Changing a minibinder against AlkD

The target is the 3-methyladenine DNA glycosylase AlkD from Thermomonosporaceae.

Target sequence: MDVEGEAARILAELRAQADPVRAEGEKRYLKSGLVHIGVPVPALRKVALPAVKSRPAREELVALAGTLWDVTEQGRPVHEARMAAIEVLVKRAALLEPRDVGLAERLIRDSASWVYVDQLAEKVVGALVVRHPDLAKVLDAWVADPYMWVRRTAVLALLAGVRTGDPDLDRIDRYGDALRGEREFFIRKALGWVLRELSKKDPEWVAAWVEPRVDALSGVTLREALRHLPPEAATRLKPAPRKGPRPKPAR

Starting binder: MKTYTLRFYYDDDGKEKVAETTVTMSKADLLKFAYKFQKENGVPAYDHDDYVDDLDDFPDVDIDVEEV

The predicted pose of the binder on its target:
């Protein structure tokens, strides 16, 4: 693969599809300070994925993703180039090795948005952890990180094991308790998301985990966790309607 | 075609807010409707329907769907 040539082709084809009205709407929606070309995600995939249609060498994949991520226009990163980097990594995540968790961490710390973090968390980091279980100790450090997007990554990475039918129940339990008092909506929603997906596979575990914690969980986390439980369990575990300020959770 | 109540729970400056609507449509159409409703009602607005594929997966809003 000619990495620089493929990155240049991808950028040229994305720019040929520029839509300034969409670009402005995306900047507003994502609260983005990046350059936006305004290419819809399906069109972006059609441009980017041919570069890895023939399975690349691992080193070529990593180099292409890094080159795309680092593209700038007038000193600013380009949103669609970052999306293209993620799309090729996700498409060929099976080629990545434990040492590539460092690349994923770099991109996550550089992201400042769910639009990059969530795919990297589940489909790159989570996929690595499923294939290399001893990497899960990296998540133990990340769940305590001062940066919210790194904490969200530690939680969302657990989705990969849930979806493959081998959930890390120990970490779901520990991270759930570690983060249940957080006020960041993205953390509350991430915990809820993992519990919701787990409840589709193991509703009894989720019901048992939630029951002693009903008063400690945020509204979004609790609603998510109950959403796909049997109606009797969901009704039993719902809190009574509130009539005043919610008590502050203990830290 | 069924009737659904949708409740959109979101964070507004540290306070949970809810927007609610009732619609009659197919379940398959609810995702596109949710995008439109958020945009029109000042819920965390999504101008484009290609970032989120499922009502459950909006990262900054929790959408509760109840069949009436």
């Amino acid at each position: 693969m000619d990495v620089e040539g493929e990155a240049a082709r991808i950028l040229a084809e994305l720019r040929a599809q520029a839509d300034p009205v969409r670009a402005e709407g995306e900047k507003r929606y994502l609260k983005s300070g990046l350059v936006h070309i305004g290419v819809p995600v399906p069109a972006l995939r059609k441009v980017a994925l041919p570069a890895v249609k023939s399975r690349p060498a691992r080193e070529e994949l990593v180099a292409l993703a890094g080159t795309l991520w680092d593209v700038t226009e007038q000193g600013r990163p380009v949103h669609e180039a970052r999306m293209a980097a993620i799309e090729v990594l996700v498409k060929r995540a099976a080629l990545l090795e434990p040492r590539d968790v460092g690349l994923a961490e770099r991109l996550i710390r550089d992201s400042a948005s769910w639009v990059y973090v969530d795919q990297l968390a589940e489909k790159v980091v989570g996929a690595l952890v499923v294939r290399h279980p001893d990497l899960a100790k990296v998540l133990d450090a990340w769940v305590a990180d001062p940066y919210m997007w790194v904490r969200r990554t530690a939680v969302l990475a657990l989705l990969a094991g849930v979806r493959t039918g081998d959930p890390d129940l120990d970490r779901i339990d520990r991270y759930g308790d570690a983060l249940r008092g957080e006020r960041e909506f993205f953390i509350r929603k991430a915990l809820g998301w993992v519990l919701r997906e787990l409840s589709k596979k193991d509703p009894e575990w989720v019901a048992a985990w939630v029951e002693p914690r009903v008063d400690a969980l945020s509204g979004v986390t609790l609603r998510e966790a109950l959403r796909h439980l049997p109606p009797e369990a969901a009704t039993r575990l719902k809190p009574a309607p509130r009539k005043g300020p919610r008590p502050k959770p203990a830290r | 075609m069924k009737t659904y109540t949708l409740r959109f729970y979101y964070d507004d400056d540290g306070k949970e807010k809810v927007a609610e609507t009732t619609v009659t449509m197919s379940k398959a159409d609810l995702l596109k409707f949710a995008y439109k409703f958020q945009k029109e009602n000042g819920v965390p607005a999504y101008d484009h329907d290609d970032y989120v594929d499922d009502l459950d997966d909006f990262p900054d809003v929790d959408i509760d769907v109840e069949e009436v």

Every structure and binding outcome here is predicted, not measured.

In which direction do tyrosine 10 to phenylalanine, proline 59 to serine and aspartate 60 to asparagine push the starting design's binding?

Result: Sharply downward, by prediction, so the starting design remains the current lead. Its loop residue Pro59 rests against the target's Trp114 and Phe186, and its Asp60 also meets Phe186. Serine may loosen that fit, but the mutant cannot be placed reliably.

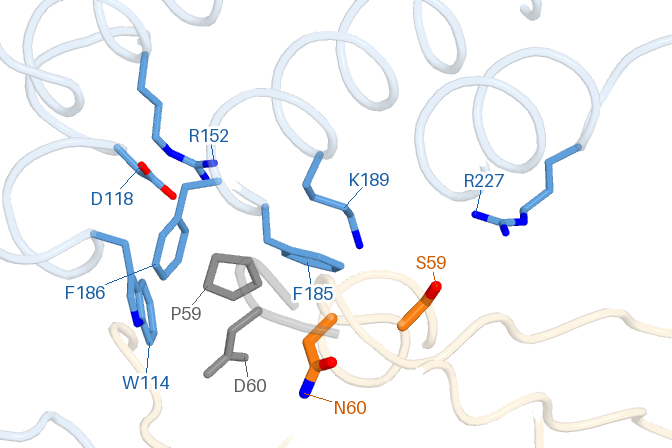
Proline 59 to serine and aspartate 60 to asparagine, overlaid on the earlier pose near target Trp114 and Phe186, with old side chains gray, new ones orange and target residues blue. These views use one predicted model apiece and draw its polar contacts as dashes; the text follows the consensus of the predictions, so the two can differ.

How do aspartate 11 to alanine, tyrosine 46 to leucine and phenylalanine 58 to leucine affect recognition?

Result: Predicted recognition suffers badly. In the lead, Asp11 touches target Phe185, Tyr46 meets target Tyr29, and Phe58's backbone hydrogen-bonds to target Lys189. No dependable complex emerges to show which change matters.

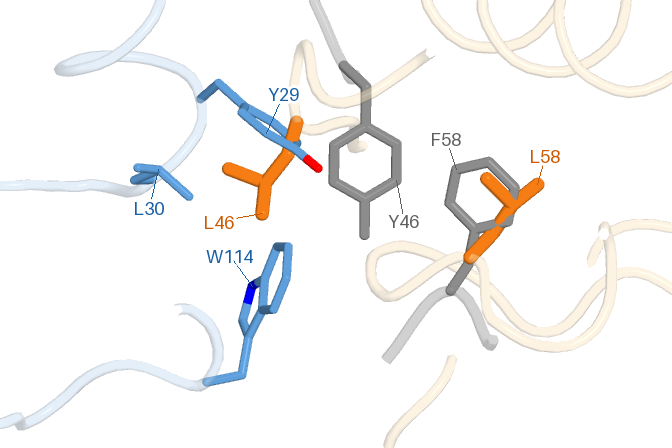
Tyrosine 46 and phenylalanine 58 to leucine, overlaid on the earlier pose near target Tyr29 and Trp114.

Is a mutant with tyrosine 9 to tryptophan, tyrosine 46 to leucine and proline 59 to tyrosine stronger or weaker than the current lead?

Result: Much weaker, as modelled. The lead's Tyr9, in the first strand, lies against target Arg223. Larger rings at 9 and 59 might crowd the interface, though the mutant's placement is too uncertain to tell.

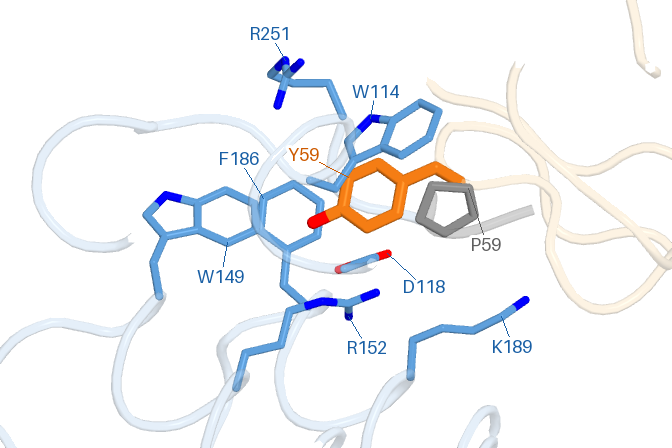
Proline 59 to tyrosine, with target Trp114, Trp149 and Phe186.

Which way does aspartate 60 to glutamine move binding?

Result: Upward in the prediction, making this the current lead. The binder's Gln60 keeps the contact with target Phe186 and also reaches Trp114. A longer, uncharged side chain probably suits these aromatic rings better than a short carboxylate, which prefers water.

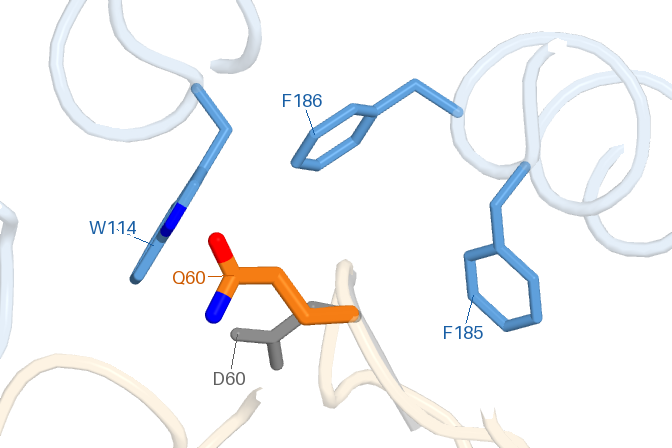
Aspartate 60 to glutamine, with target Trp114, Phe185 and Phe186.

What do histidine 48 to valine, aspartate 49 to glutamine and glutamine 60 to leucine do to recognition?

Result: Computed recognition falls steeply. The changes remove the charge that pairs binder Asp49 with target Arg22, along with the amide at 60. Either could matter, but there is no trustworthy pose to inspect.

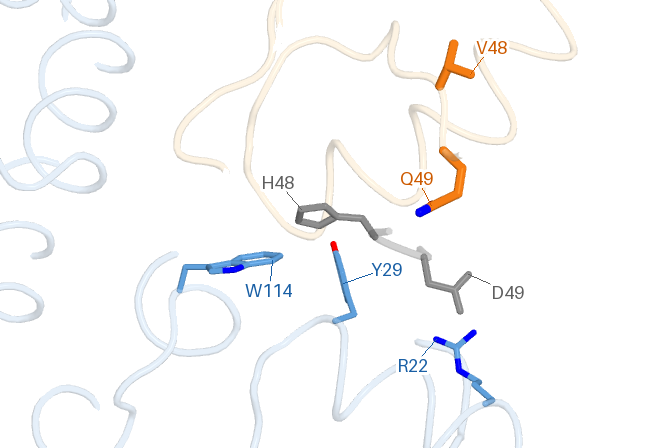
Histidine 48 to valine and aspartate 49 to glutamine, overlaid on the earlier pose near target Arg22 and Tyr29.

Do histidine 48 to glycine, proline 59 to alanine and glutamine 60 to aspartate make a stronger or weaker binder?

Result: Weaker, by prediction. The binder's Ala59 touches target Trp114 and Phe186, but its Asp60 no longer reaches Trp114. Undoing the earlier gain plausibly contributes, and adding glycine while removing proline may slacken the loop.

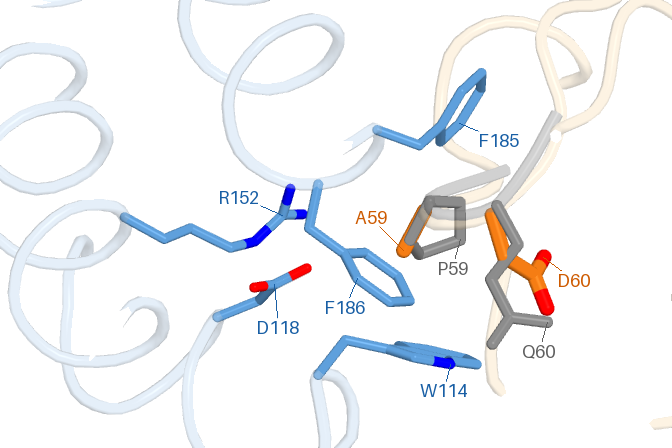
Proline 59 to alanine and glutamine 60 to aspartate, with target Trp114 and Phe186.

Where do glutamate 16 to arginine, tyrosine 51 to leucine and glutamine 60 to glycine send binding?

Result: Far downward, as computed. The lead's Tyr51 nestles among target Val41, Met83, Trp114 and Val115 and hydrogen-bonds to His79, which leucine's side chain cannot do. Arginine at 16 reverses a charge paired with target Arg223, and glycine removes the side chain at 60. With no credible pose, all three remain suspects.

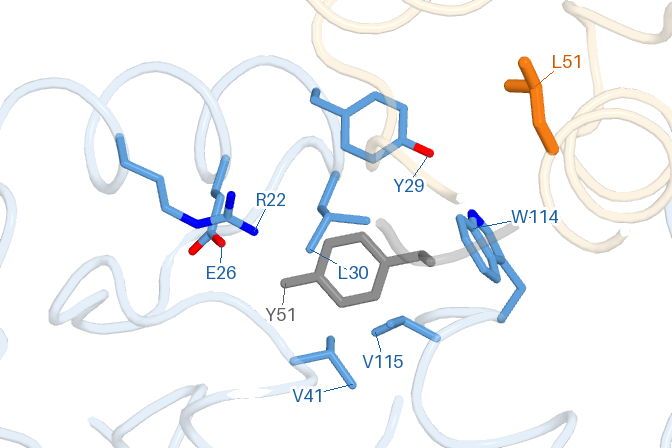
Tyrosine 51 to leucine, overlaid on the earlier pose near target Val41, Trp114 and Val115.

How does recognition respond to aspartate 47 to glutamate, aspartate 50 to leucine and phenylalanine 58 to tryptophan?

Result: It is predicted to suffer greatly. The lead's Asp50 forms a salt bridge with target Arg22 and a hydrogen bond to the backbone of Val41, whereas leucine finds no lasting partner. The binder shifts, its Glu47 pairs with target Arg22 in place of Arg28, and its Trp58 only grazes target Lys189. Lost polar anchoring is a likely contributor.

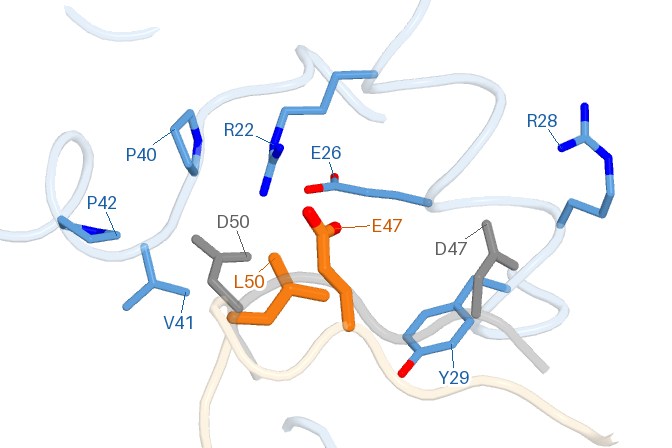
Aspartate 50 to leucine and aspartate 47 to glutamate, with target Arg22, Arg28 and Val41.

Is binding stronger or weaker with tyrosine 10 to tryptophan, valine 18 to phenylalanine and tyrosine 46 to serine?

Result: Stronger, as modelled, and all three join Gln60 in the current lead. Phe18, in the second strand, gains a contact with target Pro245, Ser46 still meets target Tyr29, and Trp10 only brushes target Phe185. The binder also repositions, pairing Asp12 and Asp13 with target Lys31 and switching Glu16 from target Arg223 to Arg188. No single change can take the credit.

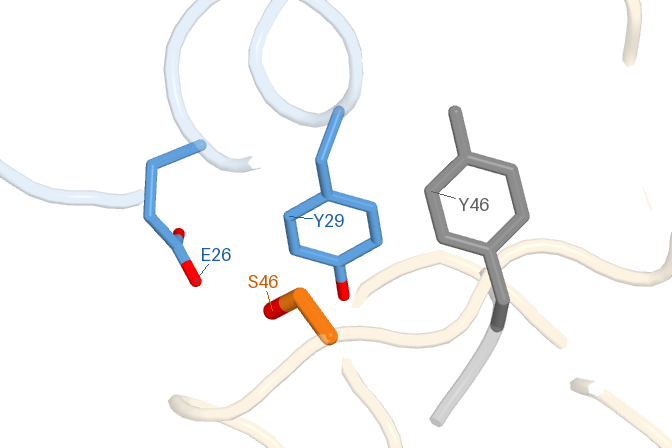
Tyrosine 46 to serine near target Glu26 and Tyr29, with the old binder overlaid on the new pose.

In which direction do aspartate 56 to glutamate, glutamine 60 to aspartate and aspartate 62 to tyrosine push binding?

Result: Steeply downward, by prediction. In the binder's third strand, Tyr62 touches target Arg223 and Arg227 but cannot keep aspartate's salt bridges to them. Asp60 gives up the lead's contacts with target Tyr29 and Trp114. New salt bridges from binder Glu56 apparently cannot compensate.

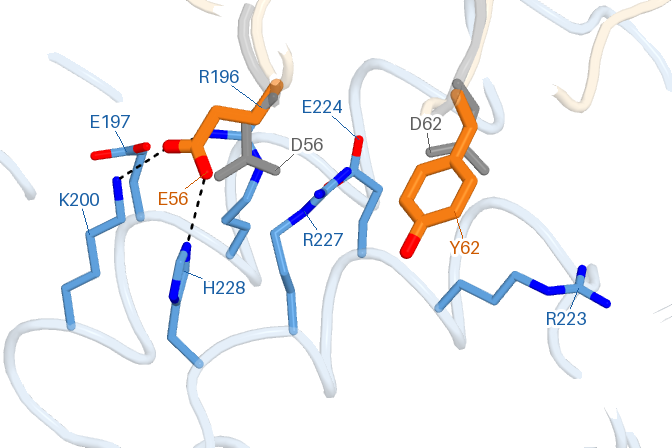
Aspartate 56 to glutamate and aspartate 62 to tyrosine, with target Arg196, Arg223 and Arg227.

What happens to recognition with alanine 45 to serine, aspartate 47 to lysine and glutamine 60 to aspartate?

Result: Predicted recognition suffers. Binder Lys47 loses the salt bridge to target Arg22, as expected for a reversed charge, and Asp60 again retains only target Phe186. Both may contribute, while Ser45, like alanine, scarcely meets target Tyr29.

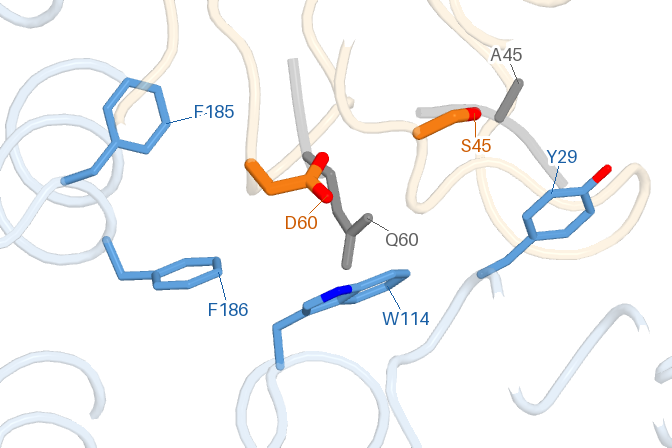
Glutamine 60 to aspartate and alanine 45 to serine, with target Tyr29, Trp114 and Phe186.

Do tyrosine 9 to asparagine, tryptophan 10 to alanine and histidine 48 to phenylalanine strengthen or weaken binding?

Result: They greatly weaken computed binding. The lead's Tyr9 leans on target Arg223, and its His48 on target Trp114. Stripping two rings from the first strand might cost packing or fold stability, but the mutant's position is unresolved.

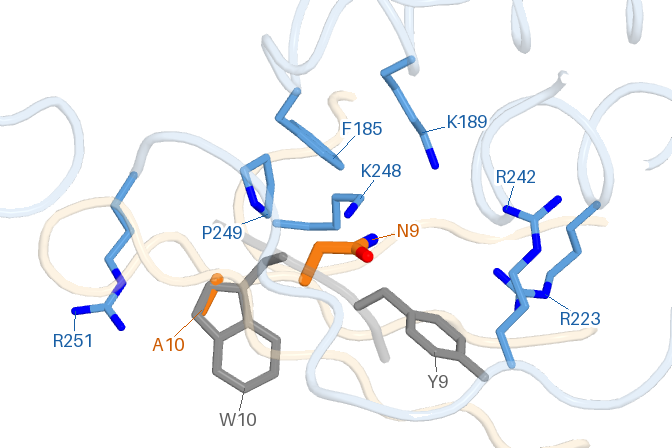
Tyrosine 9 to asparagine and tryptophan 10 to alanine, with target Phe185 and Arg223.

Which way does aspartate 56 to glutamate alone move binding?

Result: Predicted binding stays about level, and the lead is unchanged. The longer side chain trades a salt bridge with target Arg227 for bridges to Arg196 and Lys200, while approaching the target's negative Glu197. These effects may cancel.

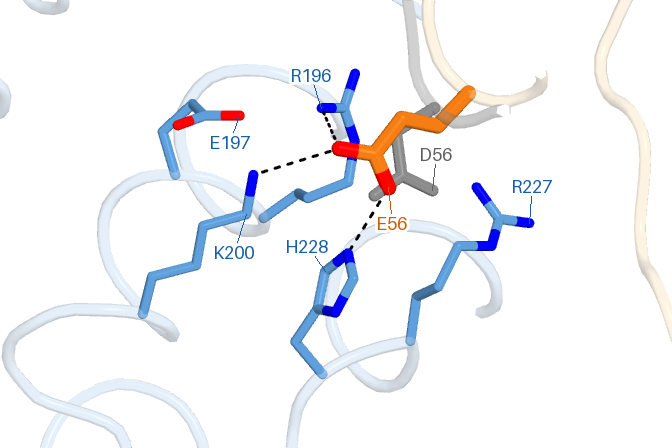
Aspartate 56 to glutamate, with target Arg196, Glu197 and Lys200.

How do tyrosine 9 to arginine, glutamate 16 to aspartate and asparagine 41 to aspartate affect recognition?

Result: Modelled recognition suffers severely. Binder Arg9 might repel target Arg223, and the shorter Asp16 might miss target Arg188. The lead's Asn41, in the helix, hardly engages the target. Without a reliable complex, these explanations are tentative.

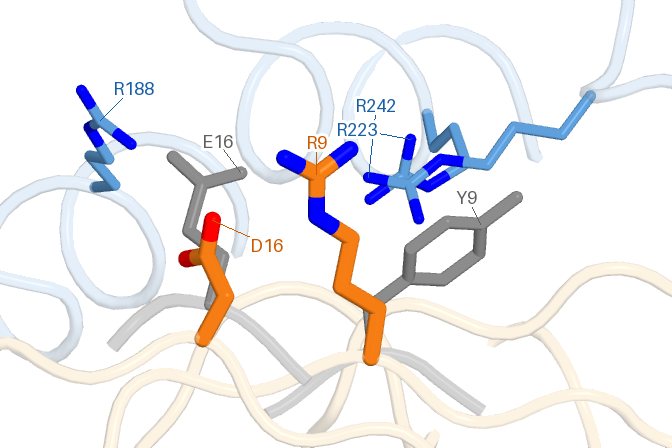
Tyrosine 9 to arginine and glutamate 16 to aspartate, overlaid on the earlier pose near target Arg188 and Arg223.

Is the mutant with only glutamine 60 to aspartate stronger or weaker than the current lead?

Result: Weaker, by prediction. Binder Gln60 touches target Tyr29, Trp114 and Phe186 and hydrogen-bonds to Trp114, while aspartate keeps only Phe186. This isolated change supports the idea that the site rewards a neutral amide with enough reach.

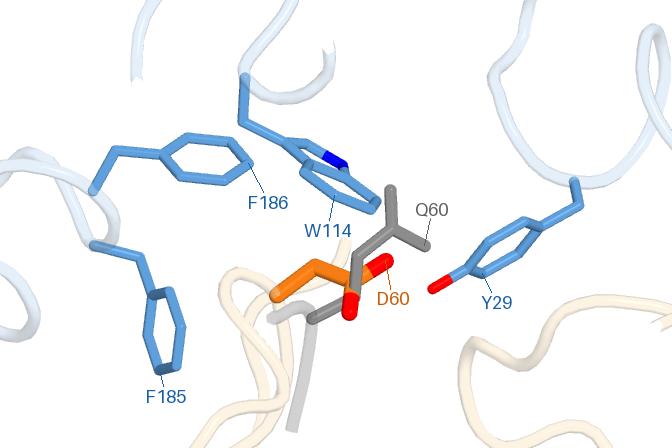
Glutamine 60 to aspartate, with target Tyr29, Trp114 and Phe186.

Where do alanine 45 to valine, histidine 48 to phenylalanine and aspartate 56 to glutamate take binding?

Result: Upward, as computed, and all three are kept. Binder Phe48 lies along the target's helical Arg22, Gly25 and Glu26, whereas histidine met Trp114. Val45 only skims target Tyr29, and Glu56 repeats the salt bridges that brought no gain alone. The new ring packing is therefore a plausible cause, although no mutant isolates it.

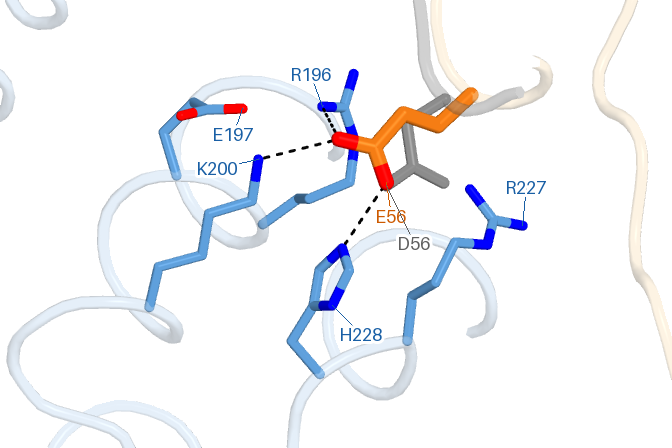
Aspartate 56 to glutamate, with target Arg196, Lys200 and His228.

This last mutant is the best overall and is predicted to bind far better than the start. It carries Trp10, Phe18, Val45, Ser46, Phe48, Glu56 and Gln60.

Final binder: MKTYTLRFYWDDDGKEKFAETTVTMSKADLLKFAYKFQKENGVPVSDFDDYVDDLEDFPQVDIDVEEV

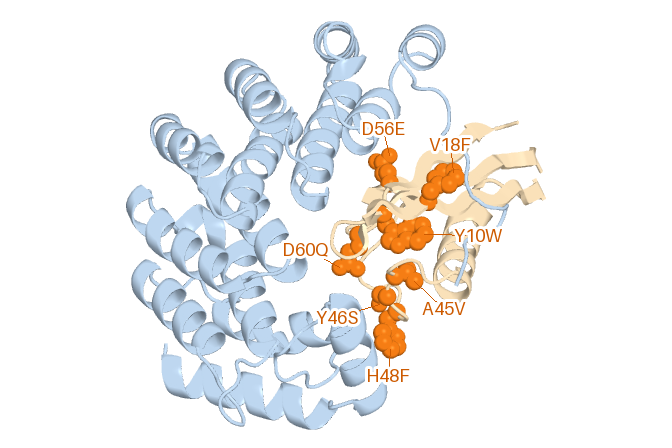
The whole final complex, with the target pale blue, the binder pale orange and side chains that differ from the start as orange spheres.

What, then, does AlkD want from a binder? The predictions favor acidic side chains facing its many basic residues: binder Glu16 toward target Arg188 and Arg242, Asp47 toward Arg28, Asp50 toward Arg22, and Asp62 toward Arg223 and Arg227. Either acid serves at 56. The clearest single preference is for glutamine over aspartate at 60, against target Tyr29, Trp114 and Phe186.

Less certainly, because these positions change only in groups, the predictions favor rings: binder Tyr9 on target Arg223, Phe18 on the loop from Arg242 to Gly244, Phe48 on the helix bearing Arg22, and Tyr51 and Pro59 on Trp114. They disfavor combinations that remove or reverse the paired acids, replace Tyr9 or Tyr51, or give up the proline at 59.